# Shaping an antibody Fv against a Veillonella DUF3343 protein

The surface covered by this antibody Fv consisted of two helical stretches and a short loop on a DUF3343 domain-containing protein from Veillonella. Lysine and glutamate side chains lay there beside a patch of leucine and isoleucine.

Target sequence: YYKSVRYYGFYCRRKFSEIIMDIVILFTSYYFADKTDKILTKEGLDFKLIPVPTEISDACGLAIRIKPELLTSVQQIMEENRISSSHIYYYEKGKKPILYK

Starting Fv: VH: EVQLLESGGGLVQPGGSLRLSCAASGLTISGIRMTWVRQAPGKGLEWVSGIGYTSSQIYYADSVKGRFTISRDNSKNTLYLQMNSLRAEDTAVYYCAKPLRPSSSSFYWGQGTLVTVSS VL: DIQMTQSPSSLSASVGDRVTITCRSSQGDSDYLAWYQQKPEKAPQSLIYAASTLESGVPSRFSGSGSGTDFTLTISNLQPEDFATYYCQQYDGGYYTFGGGTKVEIK

Modelled complex:
């Protein structure tokens, strides 16, 4: 998405690709988080296995953090391997997370 | 119909340079792993270089590291291999390849392009 | 870093024979172990992925097996069209390695 604003003489400055928020994927279990970690590592995909950020939830859990351009590829890999996720967020440290789905 | 078409091969002297291109049609190469594999005449298959799900994830075989550069231009849907400081042992047919499935090691192969490094 | 040892380097067999080709992979990940067939002057063709799963259209006389570091391609009831060179391949974390190849010659 982009900001389309003519505001104080400021024009629309940004396309979707210029807004850099990471994606955080939550899982329904530690089993699926562990399975995803192993598969994405073997695929050579650039990701991080992290604790669920406090901005999203104060519950204990594991999540995957990726760049947004990888989301489609990761979702396809997860679907092929029958991995269940619970929620997916747009994430930036210190800001309110935005639910992707 | 998916097609990978390699080009840019030819005869070059030792120490010379060539750039190979792999034009893809029937698929988009952004967001998938791509690779170059070569085969010297009468020899086996040798993996050369790969590019990952993003164009910043780049991998080389030791035999070509520092001499070859893999890259991808998503706007042209084309994979490249810049080959510098070529040696006689780089003589081979060079294949462009992509995974058959998102989470698979199996390849769909292009037709190949011949590189001959000779005085 | 993947070390691949494929044997034998060549073999001769008659139509109808059962032939076995072996591949040892230092990484030992069957999920990313593949087999290819290459006929003279042609690009390789994928036969088997995930060590044992046949690609679509591959005849059932081909089979793959193995676990740990040892993998096997078996051709039952060898046919004239199976004259080719066969390669195993391992993928791990961005890196690929091929076995040295096995040339199958029909007597």
């Amino acid at each position: 998405y982009y900001k389309s604003v003519r505001y104080y003489g400021f024009y629309c400055r940004r396309k979707f690709s210029e807004i850099i928020m990471d994606i955080v994927i939550l899982f329904t279990s530690y089993y699926f988080a562990d399975k995803t970690d192993k598969i994405l590592t073997k695929e050579g995909l650039d990701f991080k296995l992290i604790p669920v950020p406090t901005e999203i939830s104060d519950a204990c859990g594991l999540a995957i953090r990726i760049k947004p351009e990888l989301l489609t590829s990761v979702q396809q890999i997860m679907e092929e391997n029958r991995i269940s996720s619970s929620h997916i967020y747009y994430y930036e440290k210190g800001k309110k997370p935005i639910l992707y789905k | 119909e998916v097609q990978l078409l390699e080009s840019g091969g030819g005869l070059v002297q030792p120490g010379g340079s060539l750039r190979l291109s792999c034009a893809a049609s029937g698929l988009t190469i952004s967001g998938i792993r791509m690779t170059w594999v070569r085969q010297a005449p009468g020899k086996g298959l040798e993996w050369v270089s790969g590019i990952g799900y993003t164009s910043s994830q780049i991998y080389y075989a030791d035999s070509v590291k520092g001499r070859f550069t893999i890259s991808r231009d998503n706007s042209k849907n084309t994979l490249y291999l810049q080959m510098n400081s070529l040696r006689a042992e780089d003589t081979a047919v060079y294949y462009c390849a992509k995974p058959l499935r998102p989470s698979s090691s199996s390849f769909y192969w292009g037709q190949g392009t011949l590189v001959t490094v000779s005085s | 870093d993947i070390q691949m040892t494929q044997s034998p380097s060549s073999l001769s067999a008659s139509v109808g024979d059962r032939v076995t080709i072996t591949c040892r992979s230092s990484q030992g990940d069957s999920d990313y172990l593949a087999w290819y067939q290459q006929k003279p002057e042609k690009a390789p063709q994928s036969l088997i992925y995930a060590a044992s799963t046949l690609e679509s259209g591959v005849p059932s006389r081909f089979s793959g097996s193995g676990s740990g570091t040892d993998f096997t391609l078996t051709i039952s009831n060898l046919q004239p069209e199976d004259f080719a060179t066969y390669y195993c391949q391992q993928y791990d974390g961005g890196y690929y390695t091929f076995g040295g190849g096995t040339k199958v010659e029909i007597k």

Residues are numbered sequentially along each chain, not by an antibody convention. All structures and binding effects described here were computed rather than measured. Each round mutated the best design so far, called the incumbent.

## Round 1: heavy-chain T54N

Heavy-chain Thr54, in CDR-H2, rested against target Leu70. The T54N form was predicted to grip the target less tightly than the starting design, which remained the incumbent. No reliable bound arrangement emerged. Asparagine lacks threonine's methyl group and may have been a poorer neighbor for leucine.

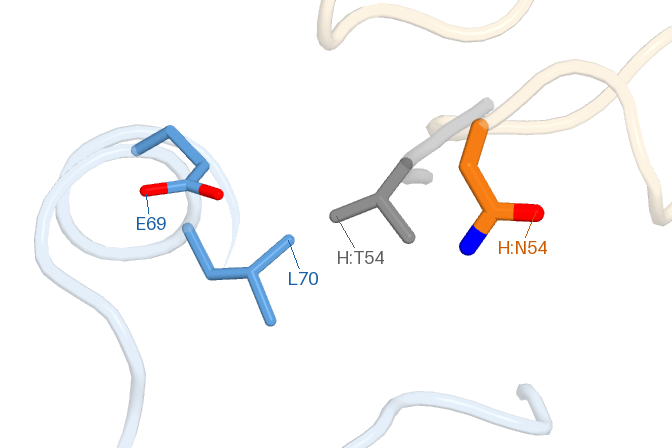
Heavy-chain T54N near target Glu69 and Leu70, with the old side chain gray, the new one orange and target residues blue. Only one of the repeated predictions is pictured each time, with dashes for its possible hydrogen bonds; the text follows the consensus of the predictions, so the two can differ.

## Round 2: light-chain G94T

Light-chain Gly94, in CDR-L3, had no persistent contact with the target. Calculations indicated that G94T disfavored complex formation, and it was dropped. The variant could not be placed with confidence, so contacts offered no explanation. A branched side chain may have restricted the loop's shape.

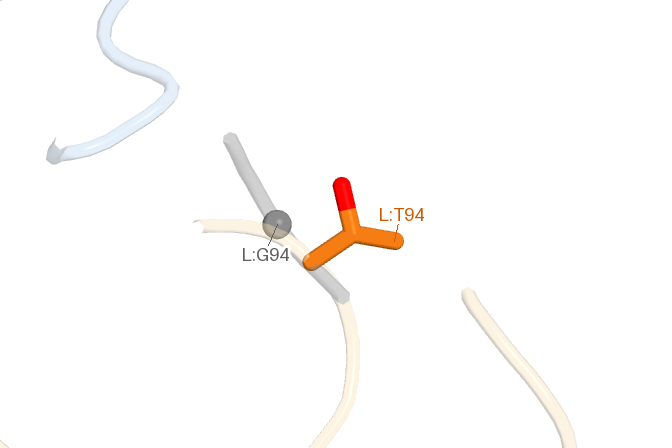
Light-chain G94T, with no target residue near enough to be drawn.

## Round 3: light-chain D29N

Light-chain Asp29, in CDR-L1, lay against target Lys42 and formed a salt bridge with it. The binder carrying D29N underperformed the incumbent in predicted binding and was set aside. Its position on the target was uncertain. Since asparagine preserves aspartate's size but not its charge, loss of the salt bridge was the likely cause.

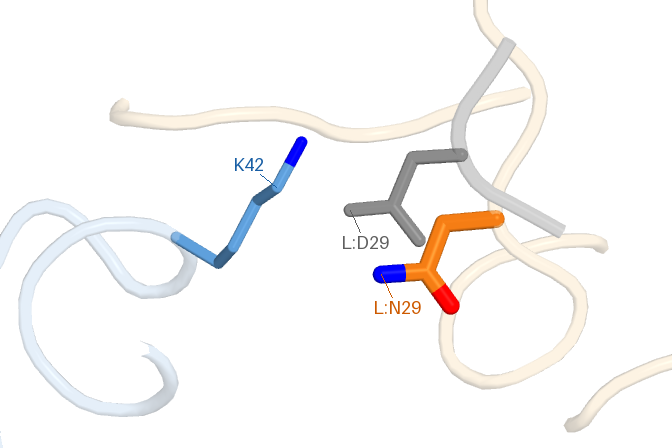
Light-chain D29N beside target Lys42.

## Round 4: light-chain G93K

Light-chain Gly93, in CDR-L3, made a backbone-to-backbone hydrogen bond with target Lys42. The G93K form was predicted to grip far more tightly and became the incumbent.

The new lysine kept that bond and also packed against target Thr41 and Lys42, while heavy-chain Pro102 gained contact with target Glu80. The long side chain probably helped by covering surface that glycine could not reach.

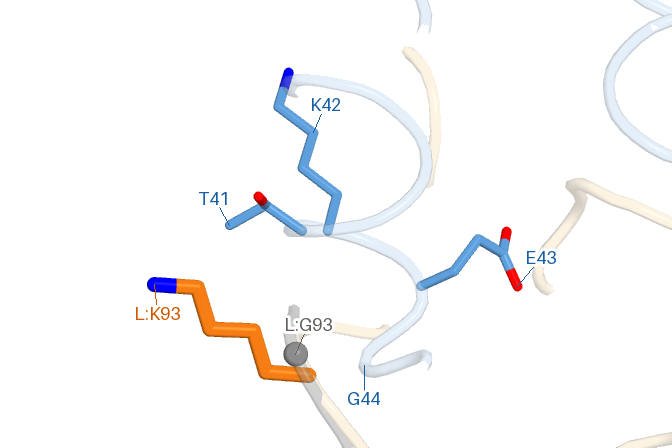
Light-chain G93K with target Thr41, Lys42, Glu43 and Gly44.

## Round 5: heavy-chain R101F

Heavy-chain Arg101, in CDR-H3, leaned on target Glu80. Calculations indicated that R101F strongly disfavored complex formation, so the incumbent stood. No dependable model of the complex resulted. In this version of the loop, arginine may have supplied a useful charge or conformation that phenylalanine could not.

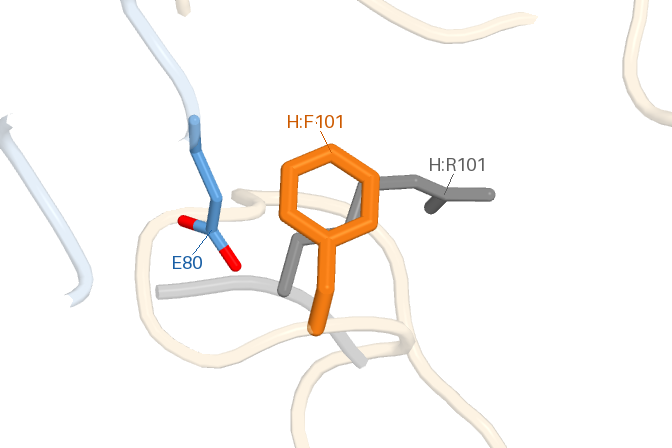
Heavy-chain R101F beside target Glu80.

## Round 6: heavy-chain Y53K and light-chain D29N/Y32H

Heavy-chain Tyr53, in CDR-H2, hydrogen-bonded to target Glu43 and packed against it, Leu45, Ser73 and Ile77. Light-chain Asp29 paired with target Lys42, while light-chain Tyr32 touched target Lys42 and hydrogen-bonded to Glu43. The triple mutant fell far short of the incumbent in predicted binding and was discarded.

Its binding geometry was unresolved. Replacing both tyrosines and a charge probably stripped support from target Lys42 and Glu43, although the individual costs could not be separated.

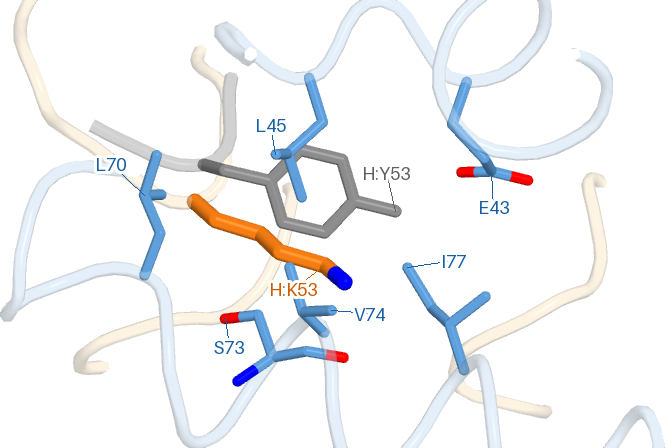
Heavy-chain Y53K laid onto the earlier design's pose, among target Glu43, Leu45, Leu70, Ser73, Val74 and Ile77.

## Round 7: heavy-chain S30I and light-chain Y91S/K93G

Heavy-chain Ser30, in CDR-H1, had no lasting target contact. Light-chain Tyr91 packed against target Glu43 and bonded to its backbone, and light-chain Lys93 covered target Thr41 and Lys42. This form was predicted to grip less tightly and was not kept.

Neither heavy-chain Ile30 nor light-chain Ser91 engaged the target, and light-chain Gly93 retained only its backbone bond. Hydrogen bonds to target Glu43 and Gly44 appeared elsewhere, while one to Asn81 vanished. The new bonds apparently did not repay the lost packing.

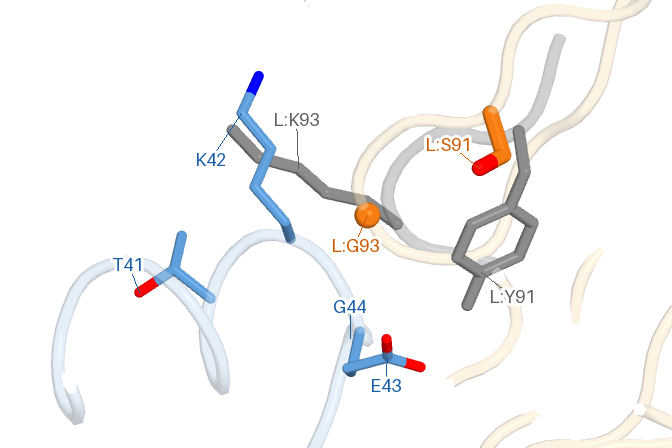
Light-chain Y91S/K93G with target Thr41, Lys42, Glu43 and Gly44.

## Round 8: heavy-chain R101K/S104T

Heavy-chain Arg101 rested on target Glu80, and heavy-chain Ser104 grazed target Glu43. Calculations indicated that R101K/S104T strongly disfavored complex formation, leaving the incumbent in place.

Both new side chains only brushed those same partners, and heavy-chain Pro102 lost its packing against target Glu80. These chemically conservative mutations may together have loosened the fit of CDR-H3.

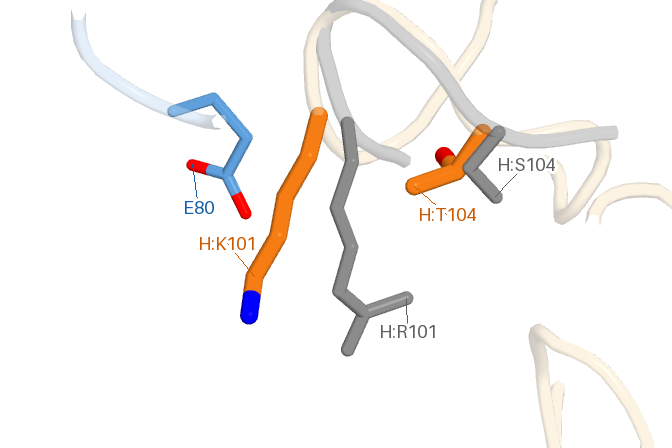
Heavy-chain R101K/S104T near target Glu80.

## Round 9: heavy-chain I58T/P102L/F107L

Heavy-chain Pro102 sat against target Gln76, Ile77 and Glu80. Heavy-chain Ile58, in CDR-H2, and Phe107, in CDR-H3, had no consistent target contact. The binder carrying I58T/P102L/F107L outperformed the incumbent in predicted binding and replaced it.

Heavy-chain Leu102 packed along target Ser73, Gln76 and Ile77, and its backbone hydrogen-bonded to Glu80. Unlike proline, leucine has a backbone NH to donate, which offered a plausible reason for the gain. The other mutated positions still lacked stable contacts, but could have contributed indirectly.

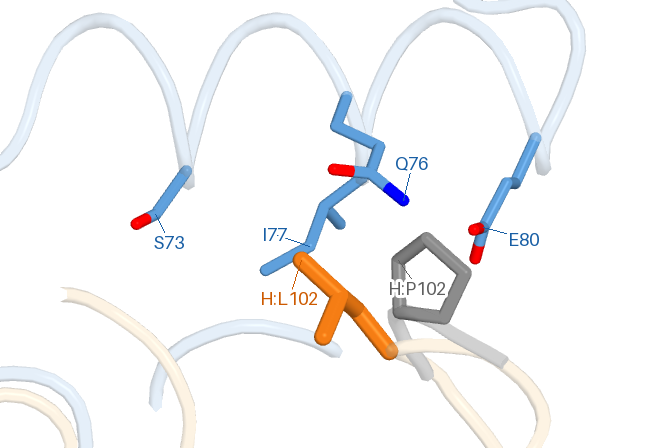
Heavy-chain P102L with target Ser73, Gln76, Ile77 and Glu80.

## Round 10: heavy-chain R101H and light-chain Y32H/K93P

Heavy-chain Arg101 now only grazed target Glu80. Light-chain Tyr32 engaged target Lys42 and Glu43, while light-chain Lys93 touched target Thr41 and Lys42 and bonded to the latter's backbone. This form was predicted to grip far less tightly and was rejected.

It found no well-defined position on the target. Proline may have disrupted the backbone pairing, and histidine may have been too short to replace tyrosine, but no mutation was tested alone.

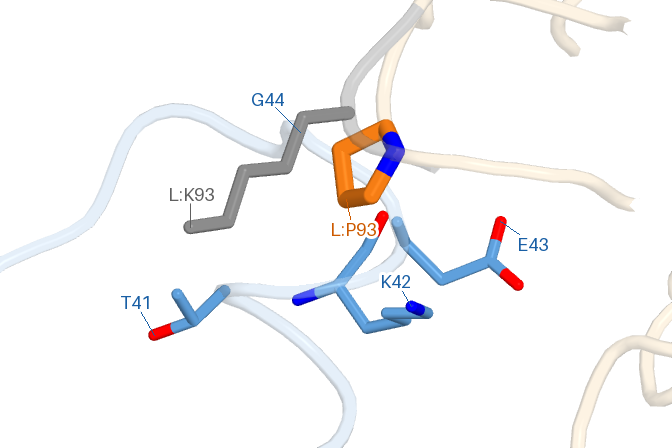
Light-chain K93P laid onto the earlier design's pose, with target Thr41, Lys42, Glu43 and Gly44.

## Round 11: heavy-chain L100I/R101F

In CDR-H3, heavy-chain Leu100 had no stable target contact, and Arg101 lightly touched target Glu80. Calculations indicated that L100I/R101F favored complex formation, and both mutations were carried forward.

Heavy-chain Phe101 packed against target Glu80, heavy-chain Ser103 gained packing against target Ile77, and heavy-chain Ile100 stayed out of contact. R101F had been strongly unfavorable in round 5, so its effect appeared to depend on context. The new neighbors, heavy-chain Ile100 and Leu102, may have positioned the ring better.

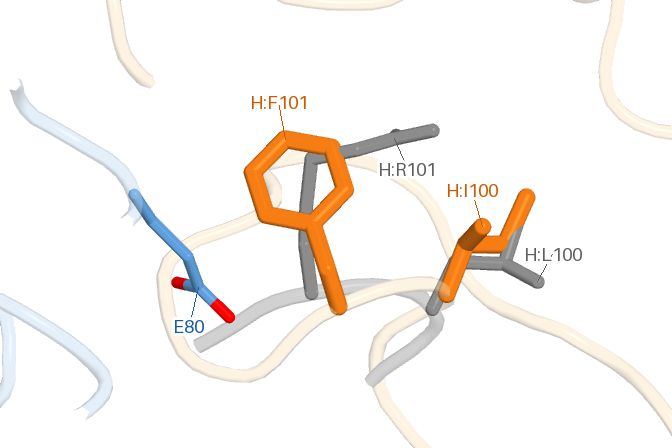
Heavy-chain L100I/R101F near target Glu80.

## Round 12: heavy-chain F101R/L102P and light-chain L33F

Heavy-chain Phe101 touched target Glu80, while heavy-chain Leu102 bonded to that glutamate and lay along target Ser73, Gln76 and Ile77. Light-chain Leu33, in CDR-L1, had no regular target contact. The mutant roughly matched the incumbent in predicted binding and did not displace it.

Heavy-chain Arg101 packed against target Glu80, and heavy-chain Pro102 against target Gln76, Ile77 and Glu80. Heavy-chain Ser103 lost its hydrogen bonds to target Glu80 but gained contact with Glu43. These exchanges did not clearly explain the tie, which cautioned against crediting the earlier gains solely to heavy-chain Phe101 and Leu102.

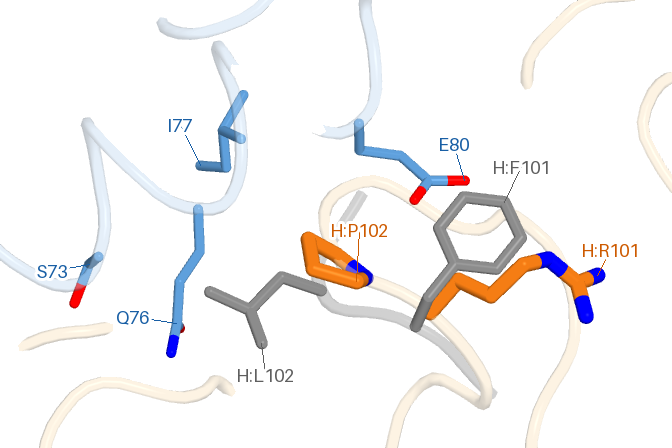
Heavy-chain F101R/L102P with target Ser73, Gln76, Ile77 and Glu80.

## Round 13: heavy-chain Y53R/S103R and light-chain Y91F

Heavy-chain Tyr53 spanned target Glu43 and the hydrophobic patch. Heavy-chain Ser103 touched target Ile77 and hydrogen-bonded to Glu80 and Asn81, and light-chain Tyr91 bonded to the backbone of target Glu43. This form was predicted to grip far less tightly and was discarded.

The complex could not be modelled reliably. The arginines may have fitted poorly near hydrophobic residues, and phenylalanine lacked the tyrosine's hydrogen-bonding hydroxyl.

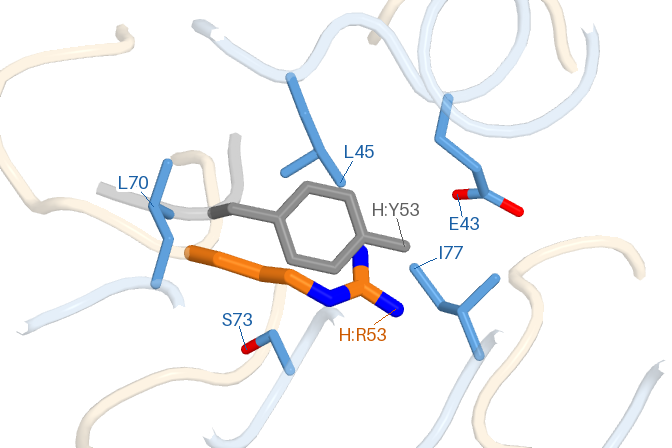
Heavy-chain Y53R among target Glu43, Leu45, Leu70, Ser73 and Ile77.

## Round 14: light-chain Y32L/Y91N

Light-chain Tyr32 and Tyr91 both packed against and hydrogen-bonded to target Glu43, and the former also touched target Lys42. Calculations indicated that Y32L/Y91N strongly disfavored complex formation, so the tyrosines stayed.

Neither replacement held a target contact. Light-chain Lys93 shifted from target Thr41 and Lys42 to Gly44, and heavy-chain Thr54 lost target Leu70. The shorter side chains probably failed to reach across, unsettling the wider interface.

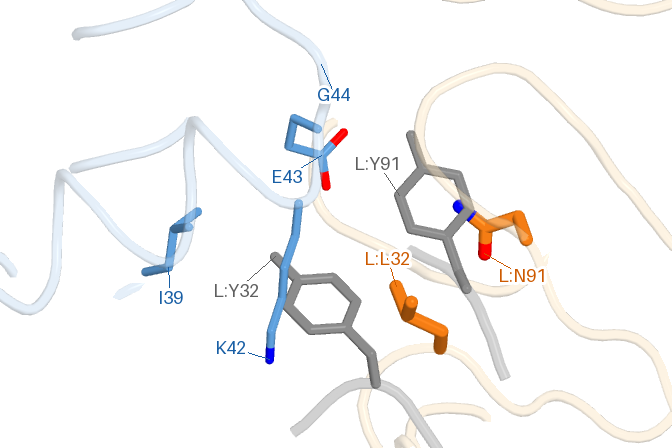
Light-chain Y32L/Y91N with target Ile39, Lys42, Glu43 and Gly44.

## Round 15: heavy-chain G31P/S103L

The backbone of heavy-chain Gly31, in CDR-H1, hydrogen-bonded to target Ser73. Heavy-chain Ser103 touched target Ile77 and bonded to Glu80 and Asn81. The binder carrying G31P/S103L greatly underperformed the incumbent in predicted binding and was dropped.

The proline only skimmed target Glu69, Leu70 and Ser73, while the leucine packed against target Glu43 and Ile77. Packing was redistributed elsewhere too, but apparently could not compensate for the hydrogen bonds lost at both positions.

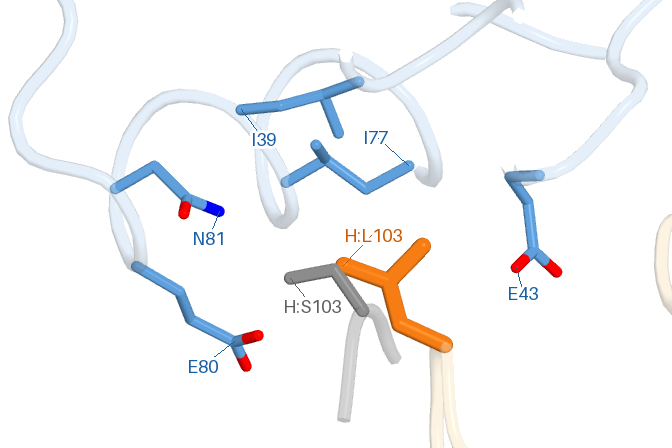
Heavy-chain S103L among target Ile39, Glu43, Ile77, Glu80 and Asn81.

## Round 16: heavy-chain Y53L and light-chain Y32F

Heavy-chain Tyr53 and light-chain Tyr32 each lay against target Glu43 and hydrogen-bonded to it. The double mutant was predicted to grip far less tightly, and the incumbent was retained.

The leucine contacted target Leu45, Leu70 and Ser73, and the phenylalanine kept target Lys42, but neither engaged Glu43. Heavy-chain Thr54 also lost target Leu70. Nonpolar contact alone seemed a poor substitute for hydroxyl groups directed at the glutamate.

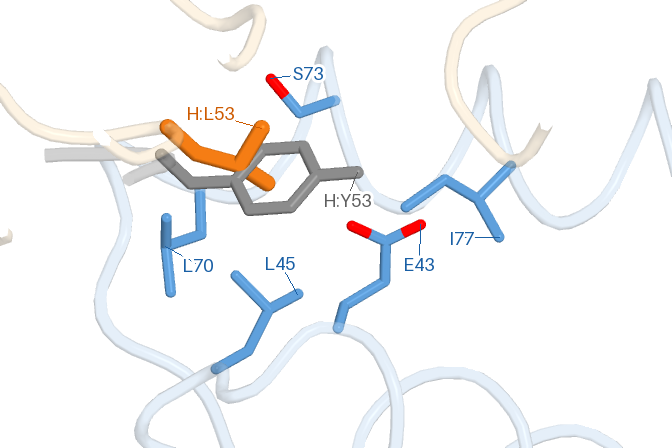
Heavy-chain Y53L among target Glu43, Leu45, Leu70, Ser73 and Ile77.

## The final design and what the target wanted

The best design came from round 11 and combined heavy-chain I58T/L100I/R101F/P102L/F107L with light-chain G93K. It was predicted to bind far better than the starting Fv, with a confidently modelled interface.

Final Fv: VH: EVQLLESGGGLVQPGGSLRLSCAASGLTISGIRMTWVRQAPGKGLEWVSGIGYTSSQTYYADSVKGRFTISRDNSKNTLYLQMNSLRAEDTAVYYCAKPIFLSSSSLYWGQGTLVTVSS VL: DIQMTQSPSSLSASVGDRVTITCRSSQGDSDYLAWYQQKPEKAPQSLIYAASTLESGVPSRFSGSGSGTDFTLTISNLQPEDFATYYCQQYDKGYYTFGGGTKVEIK

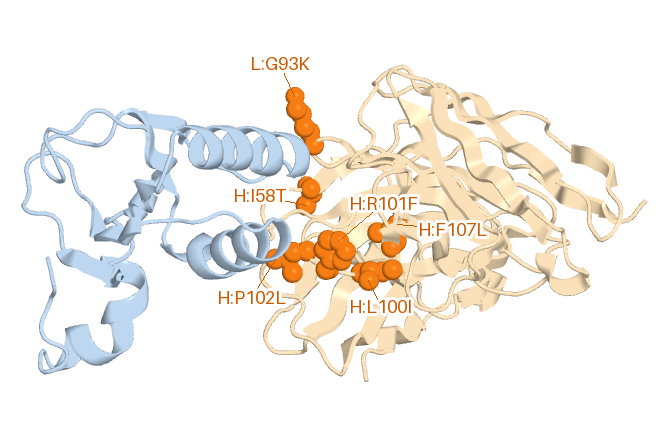
The whole final complex, with the target pale blue, the binder pale orange and side chains that differ from the start as orange spheres.

The predictions favored surrounding target Glu43 with tyrosines at heavy-chain 53 and light-chain 32 and 91, each supplying both packing and a hydrogen bond, alongside a salt bridge from heavy-chain Arg33. Around target Lys42, they favored negative charge at light-chain 29 and a long lysine at light-chain 93, with light-chain Asp92 adding another salt bridge.

Along the helix bearing target Ile77 and Glu80, the preferred design placed a small, polar serine at heavy-chain 103 and hydrophobic residues at heavy-chain 101 and 102, although arginine and proline did about as well there in one background. Heavy-chain Gly31, Thr54 and Gln57 completed the interface at target Ser73, Leu70 and Gly44, respectively.

The predictions argued against neutralizing light-chain Asp29, or placing threonine at light-chain 94 or asparagine at heavy-chain 54. On evidence from combined mutations only, they also disfavored replacing the interface tyrosines, enlarging heavy-chain Ser103, and introducing proline at heavy-chain 31 or light-chain 93, where the backbone itself bonded to the target.